# Nanobody design against a RING-type domain-containing protein

The target is a RING-type domain-containing protein from Bacteroidota.

Target sequence: MSQKFVECGQHGKQEMALICTHLAHSVSGDTPLGFHEHDEGDMGRPDAWCDQCNMVLDKAETEDELDEWFTSCDHKIVCVNCWDEVKIQNINTSDE

Starting nanobody, numbered sequentially rather than by an antibody scheme: QVQLQESGGGLVQPGGSLRLSCAASGRTISDNPVSWFRQAPGKEREFVAVALFTNGDPFYADSVQGRFTVSRDDAKNTVYLQMNSLKPEDTAVYYCAIYVYVSKGEARTYWGQGTQVTVSA

Backbone model:
């Protein structure tokens, strides 16, 4: 597995994770955006994305469409502790 | 099918420079993150740099920050690693890797074969 680290202003040196741009800019106390993650990856946490990005993914059927989805999420690098905080802020317990 | 081919490695003196290339086929570098890793004999593979597909800001390991630069040529589907101010501790096989989704909720990393960089006095 790759060992990728980032220096986080809040948490120091931590492993990296990817989250969609919407999750990366989410604010505690605002309406949760939903939280979806893939099953497996080779980063410190699974990649994650919001409900809006997940609706686009649901329509993807080809490799080209998966690439377009991944690009549209505009994923940002965060530390694994930030990833955990974003999950708590945005987790959606309703499964639709 | 995704394939990556590194090139540009070689023997160089300390303080010298090399530019590595990673040519990709099967998927595009503009849509998917491309990373550089290196592995010295008897060591674990370590992260060097990543070029993200959007926003353009690459990210570097502390050990190479300020000395190495990642760039892309989307028309050639190729990522470059410019290595300046090389040190003996940079000696390693350098690999590129592309991170792509192969199905909903499943991502995979595909690796190149590697190119040797040797920095010796």

Every structure and binding outcome described here is a computational prediction, not a measurement.

1. P33L/G105L. In the starting binder, P33 of CDR1 rests against target F70, and G105 of CDR3 makes a backbone hydrogen bond with target D39. Bearing these substitutions, the binder is predicted to bind more strongly, and it becomes the baseline. L33 reaches target K4, L18 and M43, while L105 lies against D39 and extends the backbone pairing to E40. Binder L52 also gains target F70 and H75. Added nonpolar packing probably helps, though neither leucine is tested alone.

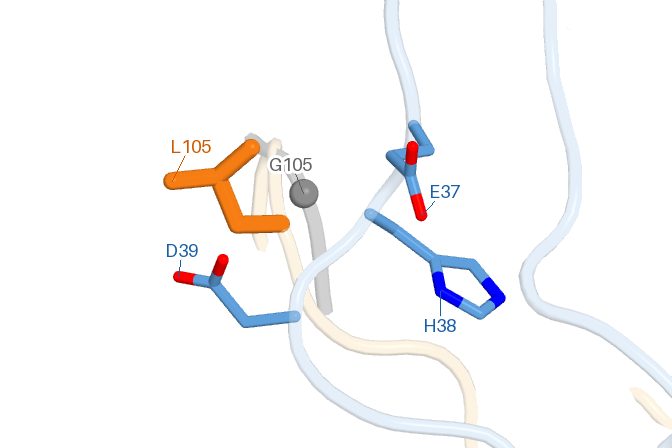
G105L near target E37, H38 and D39, with the old side chain in gray, the new one in orange and target residues in blue. Each close-up shows one of several predicted models, with close polar atoms joined by dashes; some don't hold up in repeat predictions, and the text doesn't count them.

2. V102T/K104P/R108Y. In CDR3, V102 grazes target L66, K104 contacts target L57 and D58, hydrogen bonding to the latter's backbone, and R108 has no stable partner. The binder with these substitutions is a weaker predicted hit than the baseline. T102 still only grazes L66, P104 meets L57 and L66 but loses D58, and Y108 hydrogen bonds to target E40. Removing two positive charges near an acidic surface may contribute, but their effects cannot be separated.

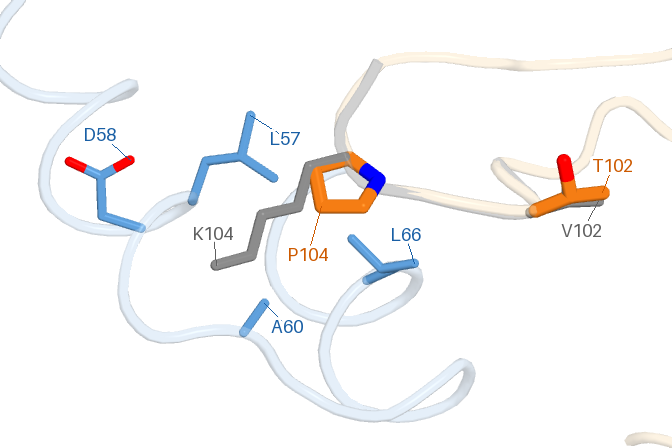
K104P and V102T beside target L57, D58, A60 and L66.

3. D31N/N32H/L105G. Binder D31 brushes target F70 and T71, N32 hydrogen bonds to target D67, and L105 pairs with the target backbone at D39 and E40. With these substitutions, the modelled hold on the target is essentially unchanged, and the baseline stays. N31 remains peripheral, H32 keeps the D67 bond, and G105 retains only the D39 backbone bond. This hints that L33 mattered more in trial 1, unless the CDR1 changes mask a loss.

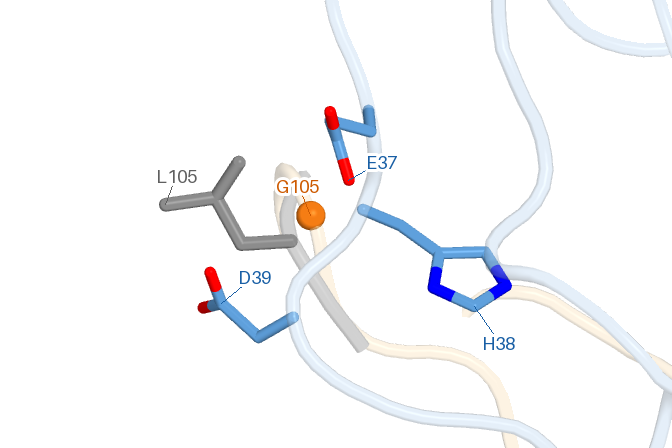
L105G beside target E37, H38 and D39.

4. L33V/S103T/T109I. Binder L33 contacts target K4, L18 and M43, S103 skims target L66, and T109 hydrogen bonds to target D42. The combination is predicted to disfavor complex formation. V33 touches F70 instead of leucine's partners, T103 stays marginal, and I109 meets D42 without a hydroxyl to offer. Shorter reach at 33 and the missing hydrogen bond are both plausible costs.

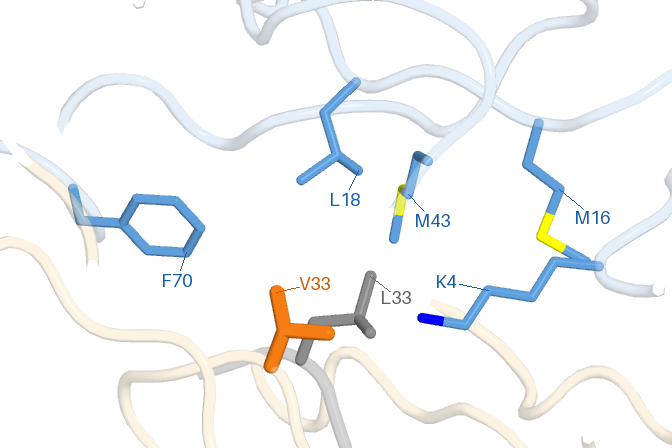
L33V among target K4, M16, L18, M43 and F70.

5. L52E/Y99R. L52 of CDR2 lies against target F70, H75 and I77. Y99 of CDR3 packs against target L18, M43 and D47 and hydrogen bonds to D47. In simulations of the complex, this variant binds far less favorably than the baseline. The binder shifts, and although R99 forms salt bridges with D42 and D47, it approaches the positive target K4, while E52 approaches the negative target D74. The salt bridges apparently cannot offset repulsion and lost nonpolar packing.

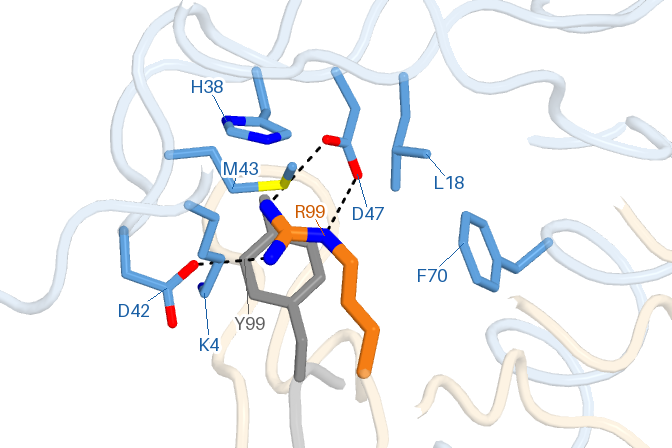
Y99R among target K4, L18, D42, M43, D47 and F70.

6. S35T/T109P. Binder S35 touches target K4, and T109 bonds to target D42. Per the model, this pair probably impairs recognition severely. T35 has no lasting contact, P109 hardly reaches D42, and binder L52 loses target F70 and H75. Proline removes a hydrogen bond donor and restricts the backbone, which may disturb CDR3, although S35T could share the blame.

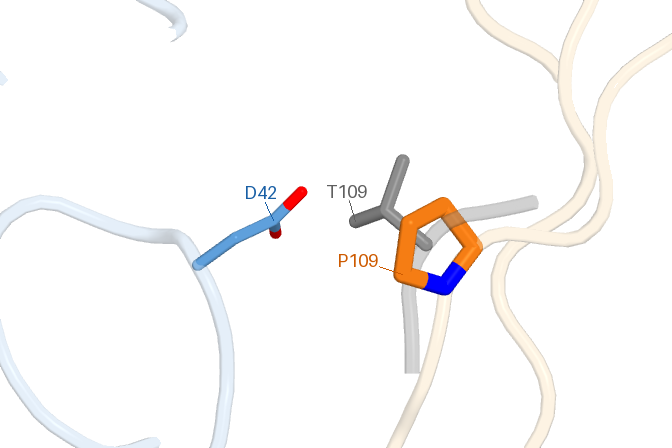
T109P beside target D42.

7. Y101Q/E106N. Binder Y101 sits among target H38, D47, L66, W69 and F70, hydrogen bonding to D47, while E106 lies near the like-charged target E40. Bearing these substitutions, the binder is predicted to bind much less strongly. It moves on the target, and Q101 keeps only L66 contact and a hydrogen bond to H38. N106 meets E40 without charge repulsion, so the likelier cost is losing a ring that fills a largely aromatic pocket.

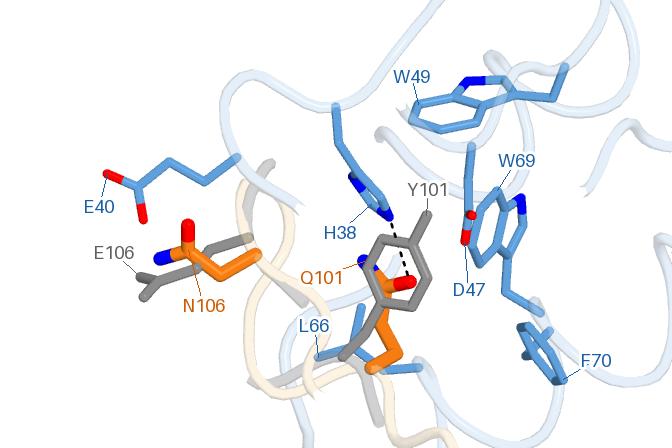
Y101Q and E106N with target H38, E40, D47, L66, W69 and F70.

8. N55I/Y99G. N55 of CDR2 touches target K76, and Y99 spans target L18, M43 and D47. This binder is a weaker predicted hit than the baseline. I55 finds target D74 and H75, but G99 holds nothing, and the neighboring binder L33 loses M43. Deleting the tyrosine side chain probably leaves a gap that the new CDR2 contacts cannot repay.

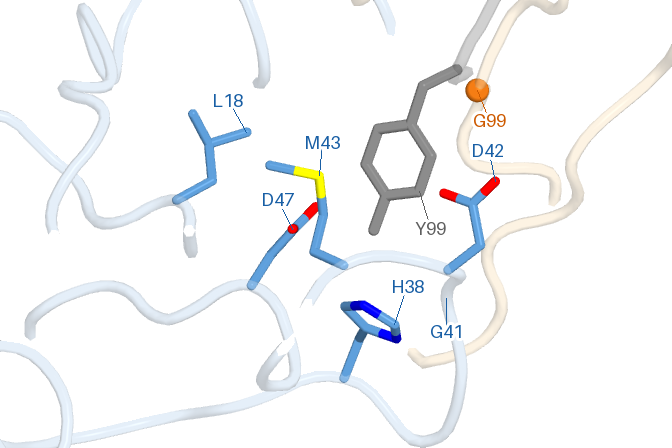
Y99G near target L18, D42, M43 and D47.

9. F59A/V102I. F59 of CDR2 rests on target V6 and I77, and binder V102 grazes target L66. With these substitutions, the predicted hold is about the same, so the baseline is retained. A59 gives up both contacts, and I102 stays marginal. The F59 ring therefore seems dispensable, a reminder that a visible contact need not contribute much.

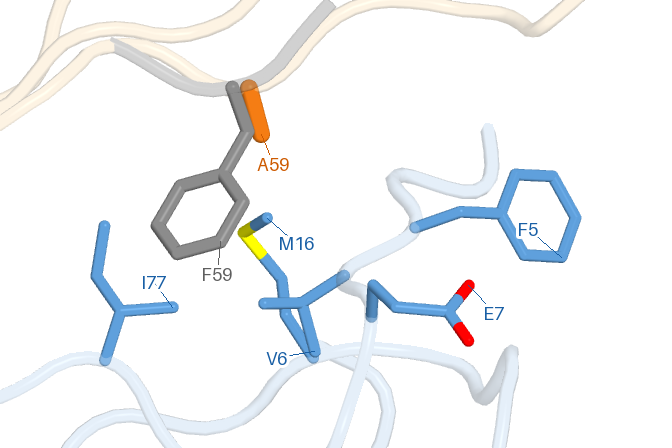
F59A near target F5, V6, M16 and I77.

10. L33V/L52Q. Binder L33 reaches target K4, L18 and M43, while L52 covers target F70, H75 and I77. In the prediction, this pair likely disfavors complex formation. V33 again settles on F70, and Q52 only brushes H75. Both substitutions give up leucine packing, suggesting that these patches prefer side chains that are long enough as well as nonpolar.

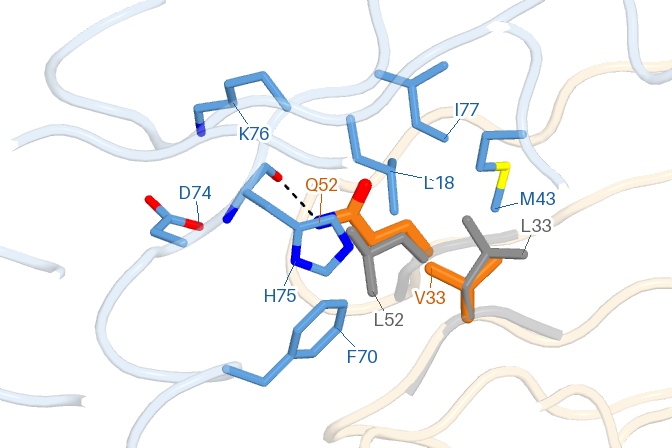
L33V and L52Q with target L18, M43, F70, H75 and I77.

11. L52T/Y99E. Binder L52 contacts target F70, H75 and I77, and Y99 contacts target L18, M43 and D47. In simulations, the variant binds far less favorably than the baseline. No reliable binding arrangement emerges, so new contacts cannot be assigned. Glutamate would plausibly be repelled by target D42 and D47, and threonine offers less nonpolar surface than leucine.

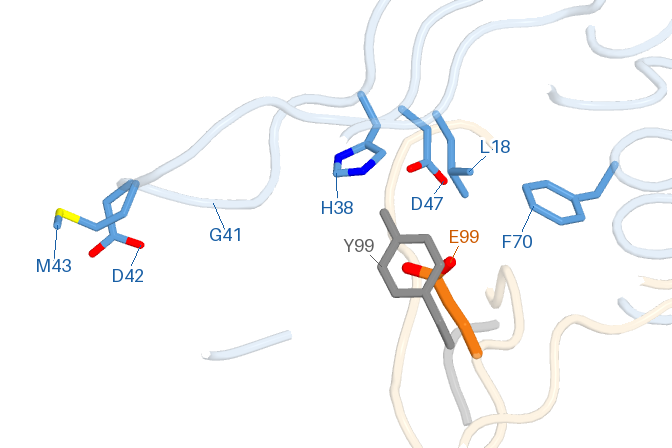
Y99E near target L18, D42, M43, D47 and F70.

12. R27Y/F59S/Y99G. R27 of CDR1 forms salt bridges with target E63 and D67, F59 touches target V6 and I77, and Y99 bonds to target D47. Per the model, these substitutions probably impair recognition greatly. The binder cannot be placed with confidence. Y99G cost less in trial 8, and F59 tolerated alanine, so losing the R27 salt bridges may compound the damage.

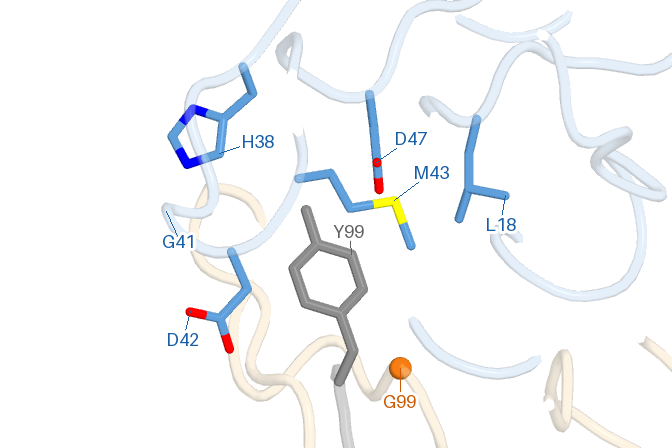
Y99G near target L18, H38, D42, M43 and D47.

13. T28G/S35N. Binder T28 barely reaches target D67, and S35 touches target K4. Bearing these substitutions, the binder is predicted to bind with similar strength, and neither is carried forward. G28 remains peripheral, while N35 hydrogen bonds to K4. Position 35 seems to accept a polar residue that maintains this contact, which threonine did not.

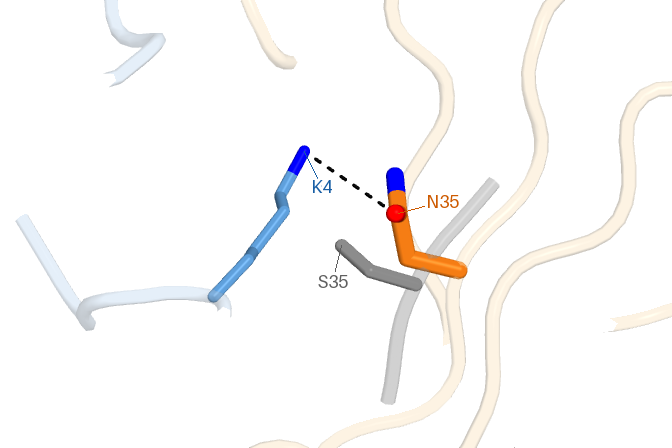
S35N beside target K4.

14. L52N/Y101K. Binder L52 packs against target F70, H75 and I77, and Y101 fills the pocket beside target W69. The resulting binder is a weaker predicted hit than the baseline. It shifts position, and N52 has no consistent partner. K101 touches target L66 and W69 but loses H38, D47 and F70. A flexible chain apparently replaces only part of the ring's packing.

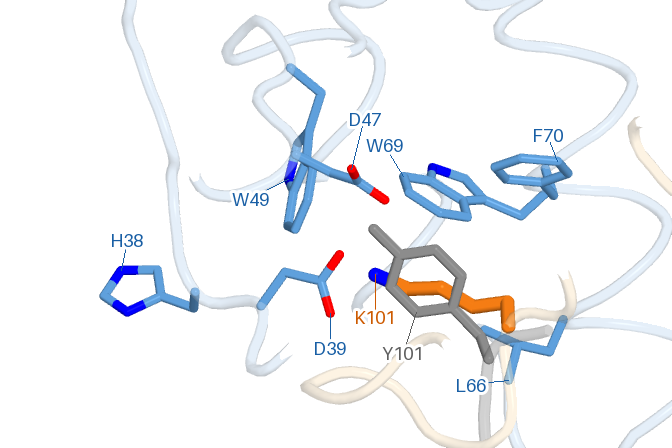
Y101K among target H38, D47, L66, W69 and F70.

15. R27Y/Y101R/L105N. Binder R27 pairs with target E63 and D67, Y101 occupies its pocket, and L105 bonds to the target backbone at D39 and E40. With these substitutions, the modelled hold loosens sharply. Y27 trades its salt bridges for a hydrogen bond to D67, and N105 keeps only the D39 backbone bond. R101 contacts target H38, W49, L66 and W69 and forms a salt bridge with D47, but misses F70. Weaker charge pairing at 27 and the absent ring at 101 may both matter.

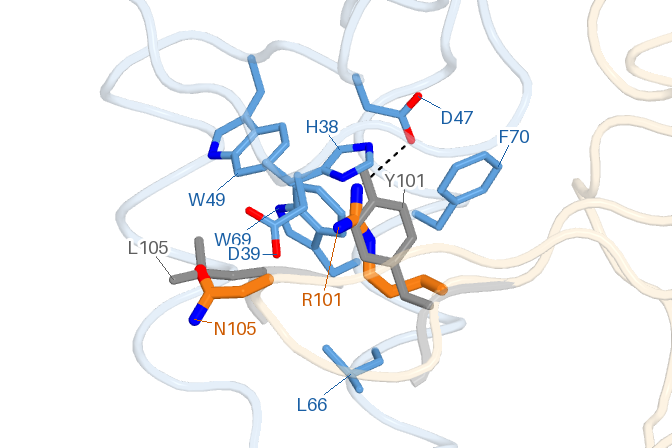
Y101R and L105N with target H38, D39, D47, W49, W69 and F70.

16. A107V/T109S. In CDR3, A107 makes a backbone hydrogen bond with target E40, and T109 bonds to target D42. This pair is predicted to disfavor complex formation. Both bonds survive, and V107 adds contact with target H38, so the local contacts do not explain the decline. Elsewhere, binder V50 and L52 lose target M16 and F70, respectively, perhaps reflecting a subtle change in fit.

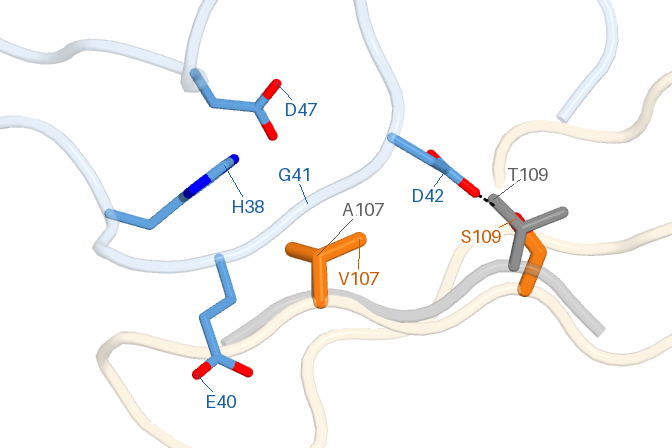
A107V and T109S near target H38, E40, D42 and D47.

17. V50R/Y99I/E106R. V50 of CDR2 contacts target K4 and M16, Y99 spans target L18, M43 and D47, and E106 lies near target E40. In simulations, this variant binds much less favorably than the baseline. No dependable complex is obtained. Arginine at 50 would bring bulk and positive charge toward K4, and isoleucine cannot supply tyrosine's bond to D47, but the individual costs are unknown.

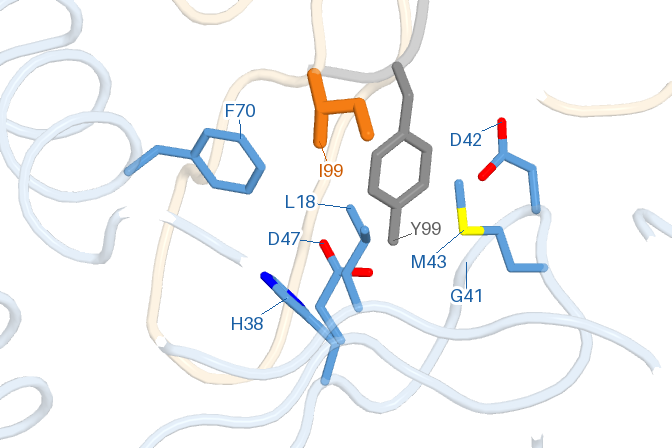
Y99I near target L18, D42, M43, D47 and F70.

18. D31K/P58I/K104P. Binder D31 brushes target F70 and T71, P58 of CDR2 has no stable partner, and K104 contacts target L57 and D58. Per the model, these substitutions probably enhance recognition, and the variant becomes the baseline. K31 lies against target D67 and forms a salt bridge with E68, I58 makes no lasting contact, and P104 keeps L57. Charge reversal beside an acidic helix is the most plausible benefit, since neutral N31 brought no evident gain and P104 also appeared in a weaker variant. No trial isolates it, however.

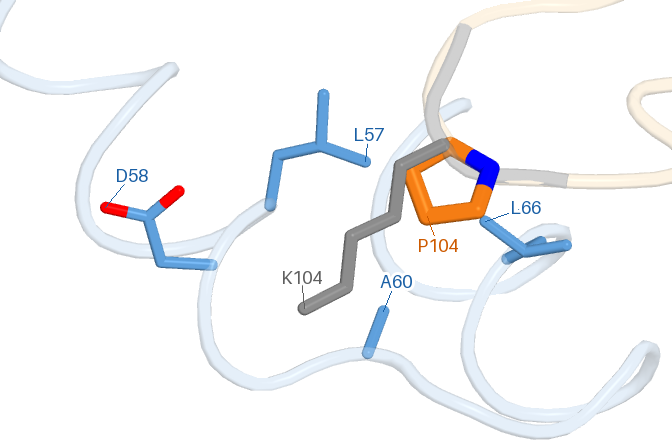
K104P beside target L57, D58, A60 and L66.

The best design overall comes from trial 18. It carries D31K/P33L/P58I/K104P/G105L and is predicted to bind better than the starting nanobody, with a confidently modelled interface.

Final sequence: QVQLQESGGGLVQPGGSLRLSCAASGRTISKNLVSWFRQAPGKEREFVAVALFTNGDIFYADSVQGRFTVSRDDAKNTVYLQMNSLKPEDTAVYYCAIYVYVSPLEARTYWGQGTQVTVSA

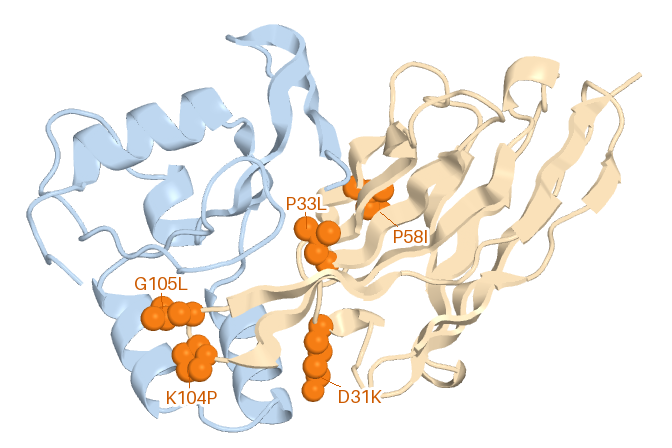
The final complex, with the target in pale blue, the binder in pale orange and side chains that differ from the start as orange spheres.

The predictions favor a binder built around two tyrosines and two leucines. Y99 covers target L18 and M43, Y101 fills the pocket of target H38, L66, W69 and F70, and both hydrogen bond to target D47. L33 reaches target L18 and M43, while L52 covers target F70, H75 and I77. Around this core, the models favor positive side chains at binder positions 27 and 31, facing target E63, D67 and E68. They also favor CDR3 backbone pairing with target D39 and E40, and threonine at 109 against target D42.

Because substitutions were tested in groups, these assignments remain inferences. Binder positions 28, 59 and 102 appear comparatively tolerant. The predictions argue against shortening L33, making position 52 polar, placing proline at 109 or bringing positive charge near target K4. Above all, they disfavor replacing either tyrosine, even with a residue that gains a salt bridge.